The target was Gar1, a component of the H/ACA RNA-protein complex, from Methanohalophilus.

Target sequence: MKRLGVVSHLIGGRKLIVKGSESMAFCNIKDLPRKGSAVLDKKVARIGKVSDIIGPTAQPYIVVKIFSDVPDSKIKSWIREKVYVK

Starting antibody Fv, numbered sequentially along each chain: VH: QVQLVESGGGVVRPGRSLRLSCAASGFTFSDYDMNWVRQAPGKGLEWVAYIKFDGKIKYYRDSVKGRFTISRDDSKNTLYLQMNSLRTEDTAVYYCARENYPPDKDGENPILLDVWGLGTTVTVSS VL: DIVMTQSPLSLSVTPGEPASISCRSSQSLQLSPSYILLDWYLQKPGHSPQLLIYLASRRASGVPDRFSGSGSGTEYTLKISRVEAEDVGVYYCMQTLDVPLTFGQGTKLEIK

The two are predicted to dock like this:
């Protein structure tokens, strides 16, 4: 599994903001996640799907829409954790 | 009543060590990320260190990295700051602060330092 | 590190008059129109800091409505519509966009 980055923030509507890895900052198209890609934690637990890529081209941030079946109590446990895409 | 109380400050010479403690009460300590923030005499606030609620992720300001260690003992509801190789520029009041991510009215979850302790004074002088 | 710059560093205000404090960041703190990672704290004399404003414009619980925050991008303002004696202290802006968390230098508010 490929590292997506580190969760930096929670944003409204059950979304995570992931600070993209340094490889994404070089704007390599193959290193950018596709919308709809499944996002996983370090234990391969399902978090959600990539819904958007925002921020400057030198430092992408990835918006992850959390799956509806994930309990709210688990969401903040991902703050500052590394997260991954298949 | 939610409360944070720091202790362990004192006067020491450069190169010595101190361990600060922050006793938490009135909330479930193991649910919260924690921070240390310091304030030099007559100066502003300066973030020092962060620890995640499970104790496995820690961040430090560059000027203390390698000298300071943040830790927590959830069985004692206590946050610690081990300060080694102290320097005169480490002289400050040290606050512990609780980090929270409460949902707001618009569904945002801001990062807040919502509870602060009273502070403990560290003086490093020759 | 994101540098936070406040101005003025000190101000003296007649009770009942307005006050305005500016904060500039070295990079944008805005991730979306409503998600602006700038907070304001007040440290009253002899006390630890307390949260006043979060997300640039939202008042914390128990904060009087004479306090208001505004701004976007790299420029932010805290306003007090009518200064009262209890408002004396040092005001800090702080960014929560990135680690290390960083504060402005502080603005000391005094009563004339």
């Amino acid at each position: 599994m490929k590292r997506l980055g580190v969760v930096s923030h929670l944003i409204g509507g059950r979304k995570l903001i992931v600070k993209g890895s340094e490889s994404m900052a070089f704007c390599n198209i193959k290193d950018l996640p596709r919308k709809g890609s499944a996002v996983l934690d370090k234990k391969v637990a399902r978090i959600g799907k990539v819904s958007d890529i925002i921020g400057p081209t030198a430092q992408p941030y990835i918006v992850v829409k959390i799956f509806s079946d994930v309990p709210d109590s688990k969401i903040k446990s991902w703050i500052r954790e590394k997260v991954y895409v298949k | 009543q939610v409360q944070l109380v720091e202790s362990g400050g004192g006067v020491v010479r450069p190169g010595r060590s101190l361990r600060l403690s922050c006793a938490a009460s009135g909330f479930t300590f193991s649910d919260y990320d924690m921070n240390w923030v310091r304030q030099a005499p007559g100066k502003g606030l300066e973030w020092v260190a962060y620890i995640k609620f499970d104790g496995k992720i820690k961040y430090y300001r560059d000027s203390v990295k390698g000298r300071f260690t943040i830790s927590r003992d959830d069985s004692k509801n206590t946050l610690y700051l081990q300060m080694n190789s102290l320097r005169t520029e480490d002289t400050a009041v040290y606050y512990c602060a609780r980090e929270n991510y409460p949902p707001d009215k618009d569904g945002e979850n801001p990062i807040l330092l919502d509870v602060w302790g009273l502070g403990t004074t560290v003086t490093v002088s020759s | 590190d994101i540098v936070m710059t406040q101005s003025p560093l000190s101000l003296s205000v007649t009770p009942g008059e307005p006050a305005s404090i500016s904060c500039r960041s070295s990079q944008s703190l805005q991730l979306s129109p409503s998600y602006i990672l700038l907070d304001w704290y007040l440290q009253k004399p002899g006390h630890s800091p307390q949260l006043l404003i979060y997300l640039a414009s939202r008042r914390a619980s128990g904060v009087p409505d004479r306090f208001s925050g505004s701004g976007s991008g790299t420029e932010y303002t805290l306003k007090i519509s009518r200064v009262e004696a209890e408002d004396v202290g040092v005001y800090y802006c702080m960014q929560t966009l990135d680690v290390p968390l960083t504060f402005g230098q502080g603005t000391k508010l005094e009563i004339k």

Nothing here was measured; every structure and every effect on binding is a computed prediction.

The first candidate was heavy D33S in CDR-H1, where the aspartate only grazed target R80. Adding it was predicted to make binding tighter, and it became the baseline. The serine made no lasting contact, heavy Y50 lost its hydrogen bond to target R80, and heavy K52 stopped packing against target E81. These contacts did not explain the gain.

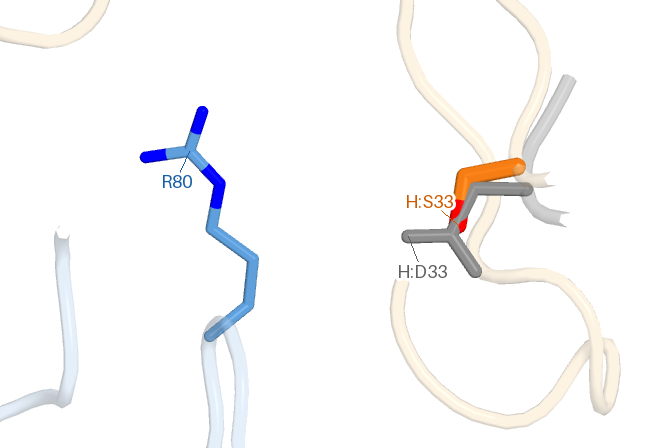
Heavy D33S beside target R80, with the old side chain gray, the new one orange and target residues blue. In every panel, a dashed line is a polar contact in that particular model; the text follows the consensus of the predictions, so the two can differ.

Next came light V99L with light L101Y in CDR-L3. The valine had brushed target R80, and the leucine had no stable contact. Under this pair, predicted affinity moved upward, and both joined the baseline. Light L99 packed against R80, light Y101 hydrogen-bonded to it, and heavy Y101 settled against target K76. Enclosing the arginine more fully probably helped, though neither substitution was tested alone.

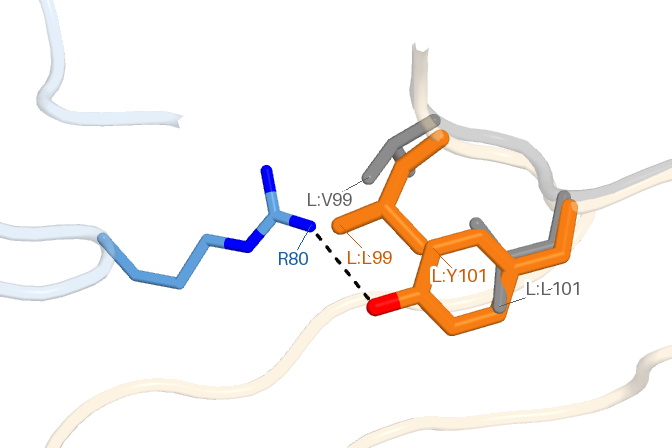
Light V99L and light L101Y around target R80.

Heavy D54H in CDR-H2 replaced an aspartate lying near the like charge of target E81. Computed affinity held steady, and the baseline stayed. The histidine hydrogen-bonded to E81, and heavy K52 packed against that glutamate again. Trading repulsion for a hydrogen bond may have mattered little because neighbouring K52 already offset the charge.

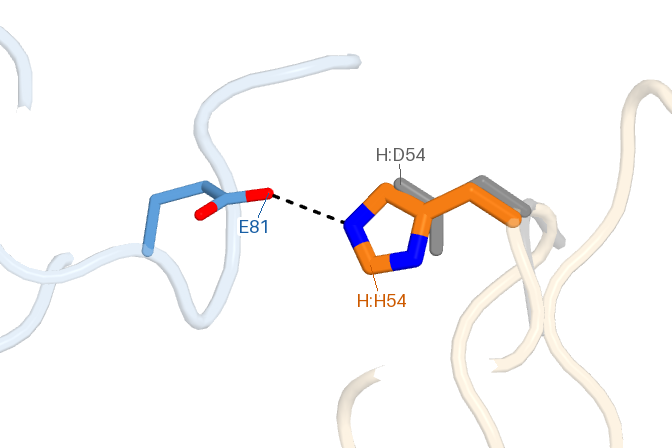
Heavy D54H beside target E81.

Heavy K52N changed that lysine, which hydrogen-bonded to the backbone of target S77 and I79 and formed a salt bridge with E81. Set against the baseline, the variant was a weaker predicted binder and was dropped. The asparagine held no steady contact, and heavy Y101 left target K76. Heavy E108 and N109 gained contacts with target I11 and G13, respectively, but these apparently could not replace the lysine's reach and charge.

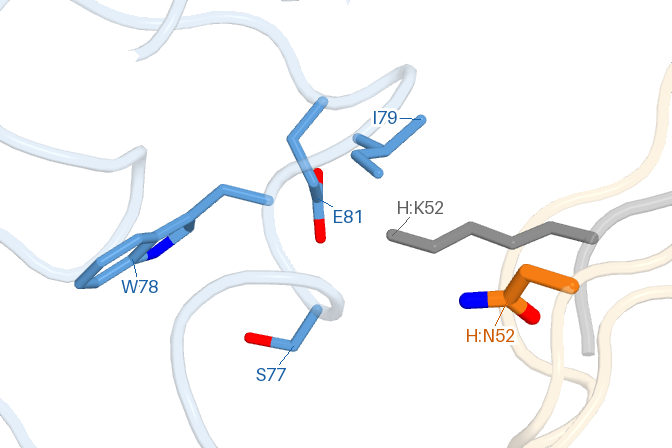
Heavy K52N with target S77, W78, I79 and E81.

Light L37P in CDR-L1 replaced a leucine resting against target H9. Here the substitution raised predicted binding and was carried forward. The proline only skimmed H9, light L31 lost target Y61, and light Y35 lost its hydrogen bond to the target L10 backbone. Meanwhile, heavy K52 packed against target E81, and heavy Y101 gained a backbone hydrogen bond to target K76. The benefit may therefore have come indirectly, from a shift in how the antibody sat.

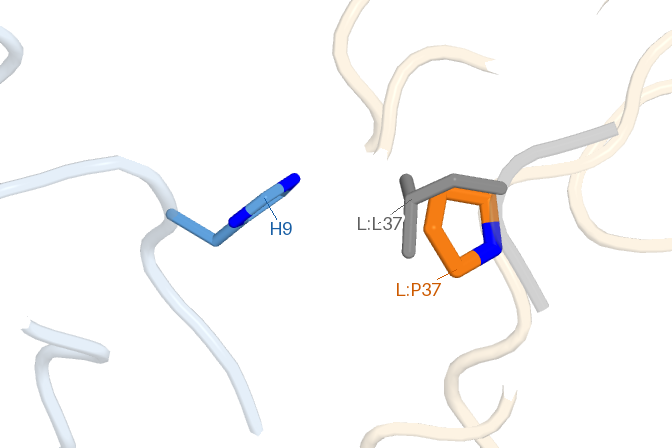
Light L37P beside target H9.

Heavy Y50Q in CDR-H2 removed a ring that lay against target R80. The substitution was predicted to make binding far weaker, so the tyrosine stayed. Glutamine hydrogen-bonded to R80, while heavy Y101 lost its backbone bond to target K76. A polar contact seemed a poor replacement for a broad aromatic face against the arginine.

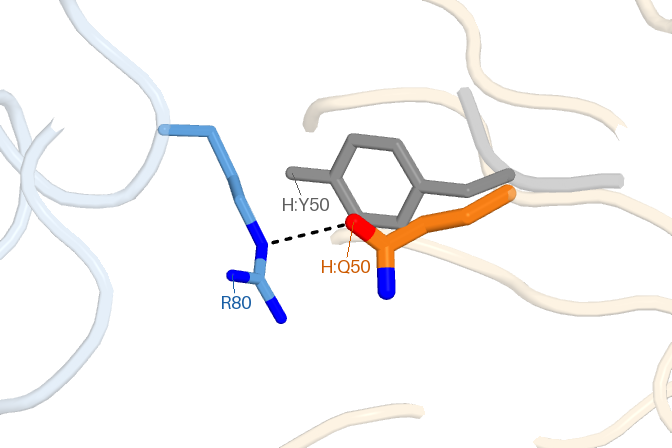
Heavy Y50Q beside target R80.

Light Q27V altered a CDR-L1 glutamine in marginal contact with target Y61. Modelled affinity did not move, and neither did the baseline. The valine had no persistent contact, suggesting that this peripheral position contributed little.

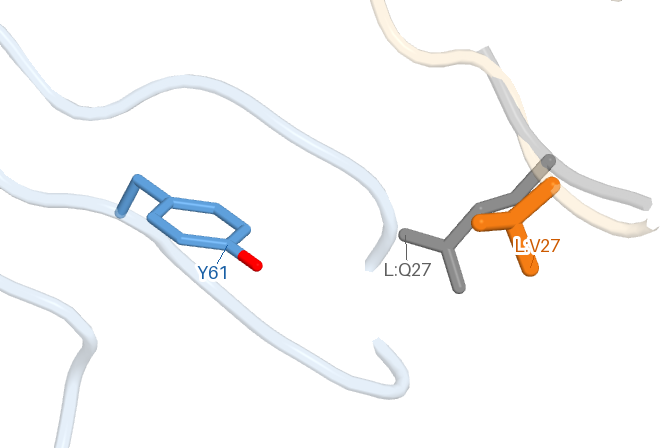
Light Q27V near target Y61.

Light Y35H, in the same loop, replaced a tyrosine packed against target H9 and I11. Predicted affinity held steady, and the substitution was not kept. Histidine retained I11 but lost H9, so that part of the tyrosine's packing appeared dispensable.

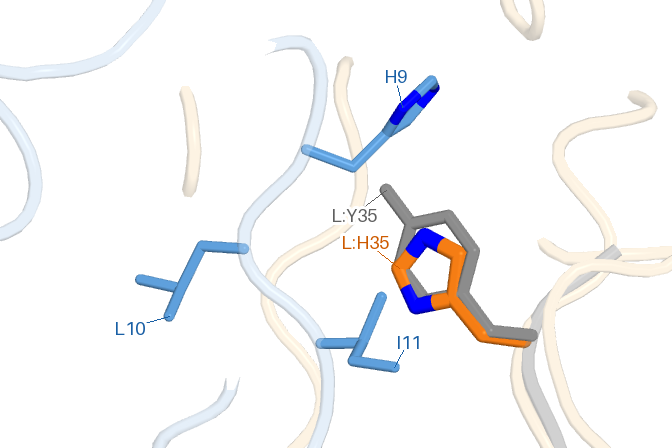
Light Y35H with target H9, L10 and I11.

Heavy D54E lengthened the acidic side chain near target E81. The variant was predicted to bind about as well as the baseline, which remained in place. The glutamate no longer sat close to E81 and found no stable partner, again suggesting that the repulsion had cost little.

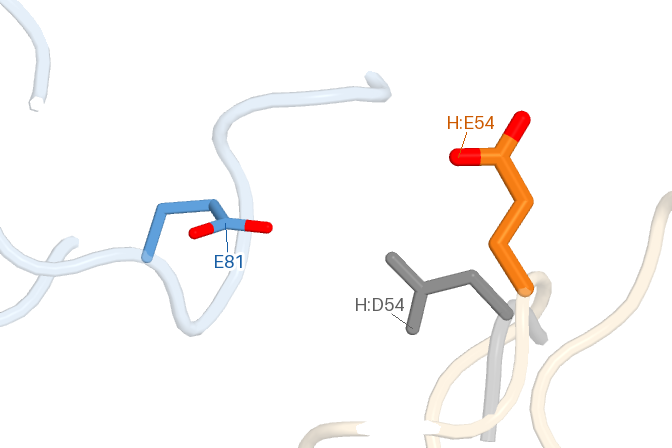
Heavy D54E near target E81.

Heavy D54H was then tried on the baseline that included light P37, once more replacing the aspartate beside target E81. It kept computed binding steady and was left out. The hydrogen bond to E81 formed as before, consistent with a tolerant position.

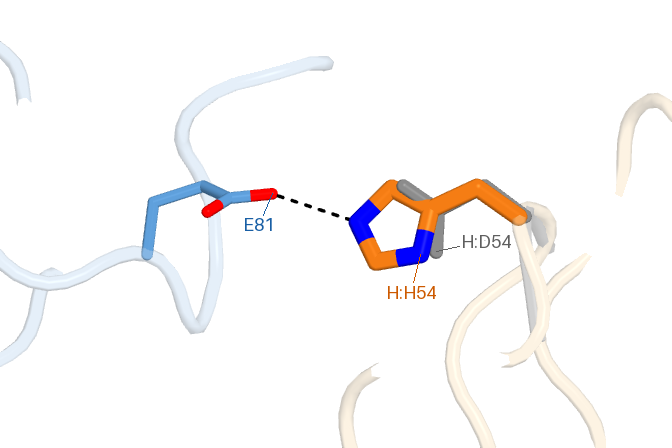
Heavy D54H, in the later background, beside target E81.

The next candidate combined heavy Y101Q and heavy E108Q in CDR-H3. The tyrosine had packed against target K76 and I79, with a backbone hydrogen bond to K76, while the glutamate bonded to the target G12 backbone. Adding the pair was expected to weaken binding, and it was discarded. Heavy Q108 preserved the G12 bond, but heavy Q101 kept only I79. Heavy K52 and F53 also lost their packing against target E81 and S77, respectively. Losing the ring was a plausible cause, but the two effects could not be separated.

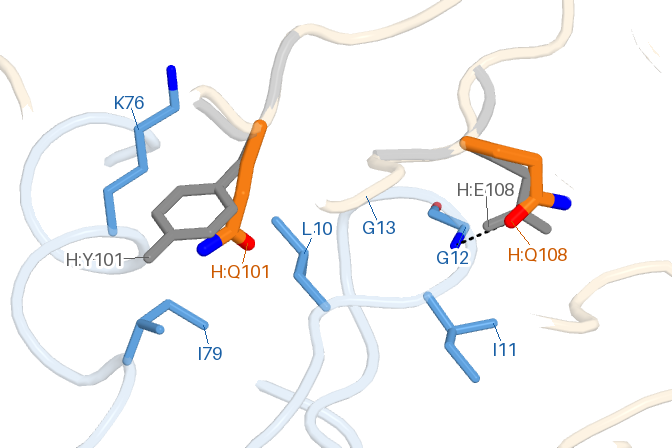
Heavy Y101Q and heavy E108Q with target L10, I11, G12, G13, K76 and I79.

Heavy Y50L came together with light L97K in CDR-L3, replacing residues that leaned on target R80 and Y61, respectively. Predicted affinity moved sharply downward, and neither was retained. Both new side chains still packed against the same partners, while heavy E99 gained a salt bridge to R80 and light D98 a hydrogen bond to Y61. Given the heavy Y50Q result, the missing aromatic ring was a likely factor, though the lysine could also have contributed.

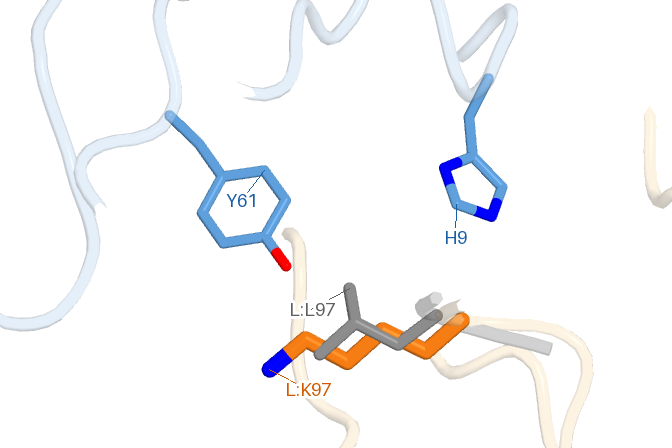
Light L97K with target H9 and Y61.

Heavy F53Y added a hydroxyl to the CDR-H2 ring touching target S77. Modelled affinity held level, so the baseline kept phenylalanine. Tyrosine also packed against S77, and its hydroxyl apparently added nothing useful.

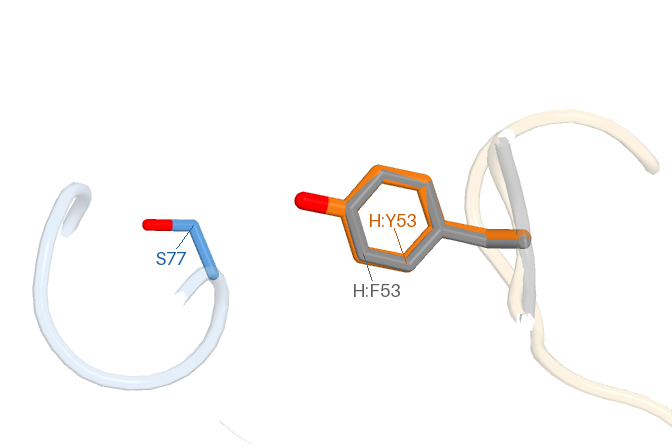
Heavy F53Y beside target S77.

Light L99W enlarged the leucine that sat against target R80. Compared with the baseline, this variant was a weaker predicted binder and was set aside. Tryptophan still packed against R80, and heavy E99 gained a salt bridge to it, so the contacts gave no clear explanation. The indole may have been too bulky for a comfortable fit.

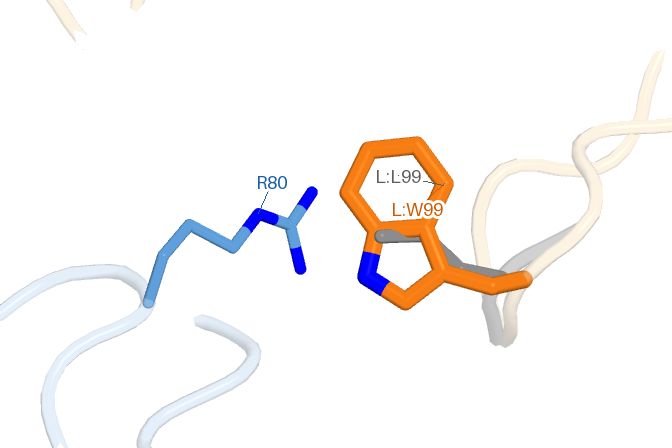
Light L99W beside target R80.

Heavy Y59P replaced a CDR-H2 tyrosine that lightly brushed target V6 and R80. Here predicted binding stayed steady, and the baseline was unchanged. Proline made no lasting contact, suggesting that those glancing touches had mattered little.

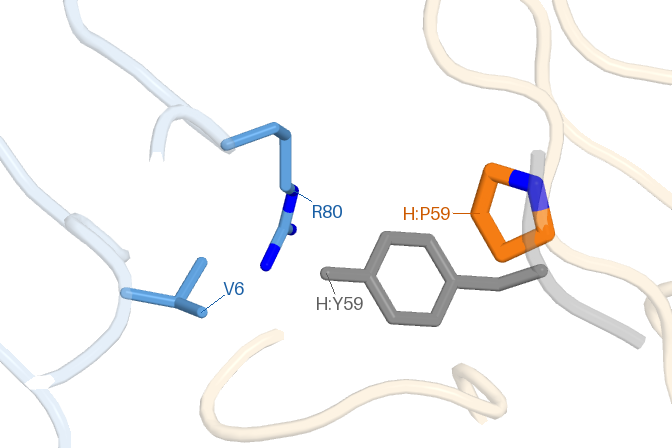
Heavy Y59P near target V6 and R80.

The best design overall carried heavy D33S and light L37P, V99L and L101Y. It was predicted to bind far better than the start, with a confidently modelled interface.

Final sequence: VH: QVQLVESGGGVVRPGRSLRLSCAASGFTFSDYSMNWVRQAPGKGLEWVAYIKFDGKIKYYRDSVKGRFTISRDDSKNTLYLQMNSLRTEDTAVYYCARENYPPDKDGENPILLDVWGLGTTVTVSS VL: DIVMTQSPLSLSVTPGEPASISCRSSQSLQLSPSYIPLDWYLQKPGHSPQLLIYLASRRASGVPDRFSGSGSGTEYTLKISRVEAEDVGVYYCMQTLDLPYTFGQGTKLEIK

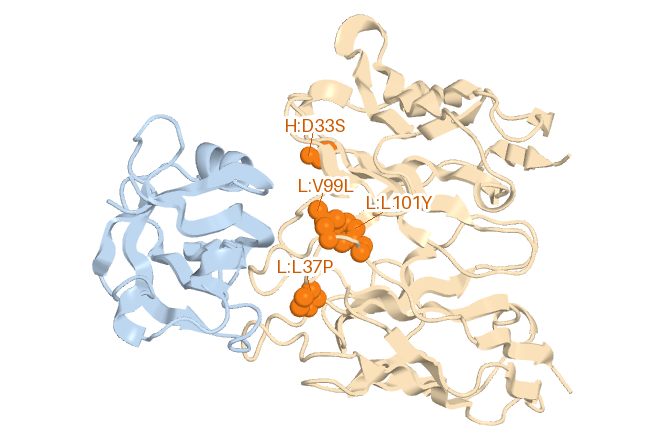
The final complex, with Gar1 pale blue, the antibody pale orange and side chains that differ from the start as orange spheres.

The predictions chiefly favored surrounding target R80 with an aromatic tyrosine at heavy 50, a medium-sized hydrophobic leucine at light 99 and a hydrogen-bonding tyrosine at light 101, the last two supported as a pair. They also favored a long, positive lysine at heavy 52, reaching target E81 and the S77 and I79 backbone. Less certainly, they favored tyrosine at heavy 101 against target K76 and I79. Serine at heavy 33 and proline at light 37 were preferred despite little or no direct contact.

Elsewhere, the best model covered target H9, I11 and I17 with heavy I111 and light L31 and Y35, and paired light D98 with target K19, although most of these contacts went untested. Heavy 53, 54 and 59 and light 27 and 35 tolerated the substitutions tried. The predictions argued against removing the ring at heavy 50, putting a short neutral residue at heavy 52 or placing tryptophan at light 99, and a new hydrogen bond or salt bridge was no guarantee of better predicted binding.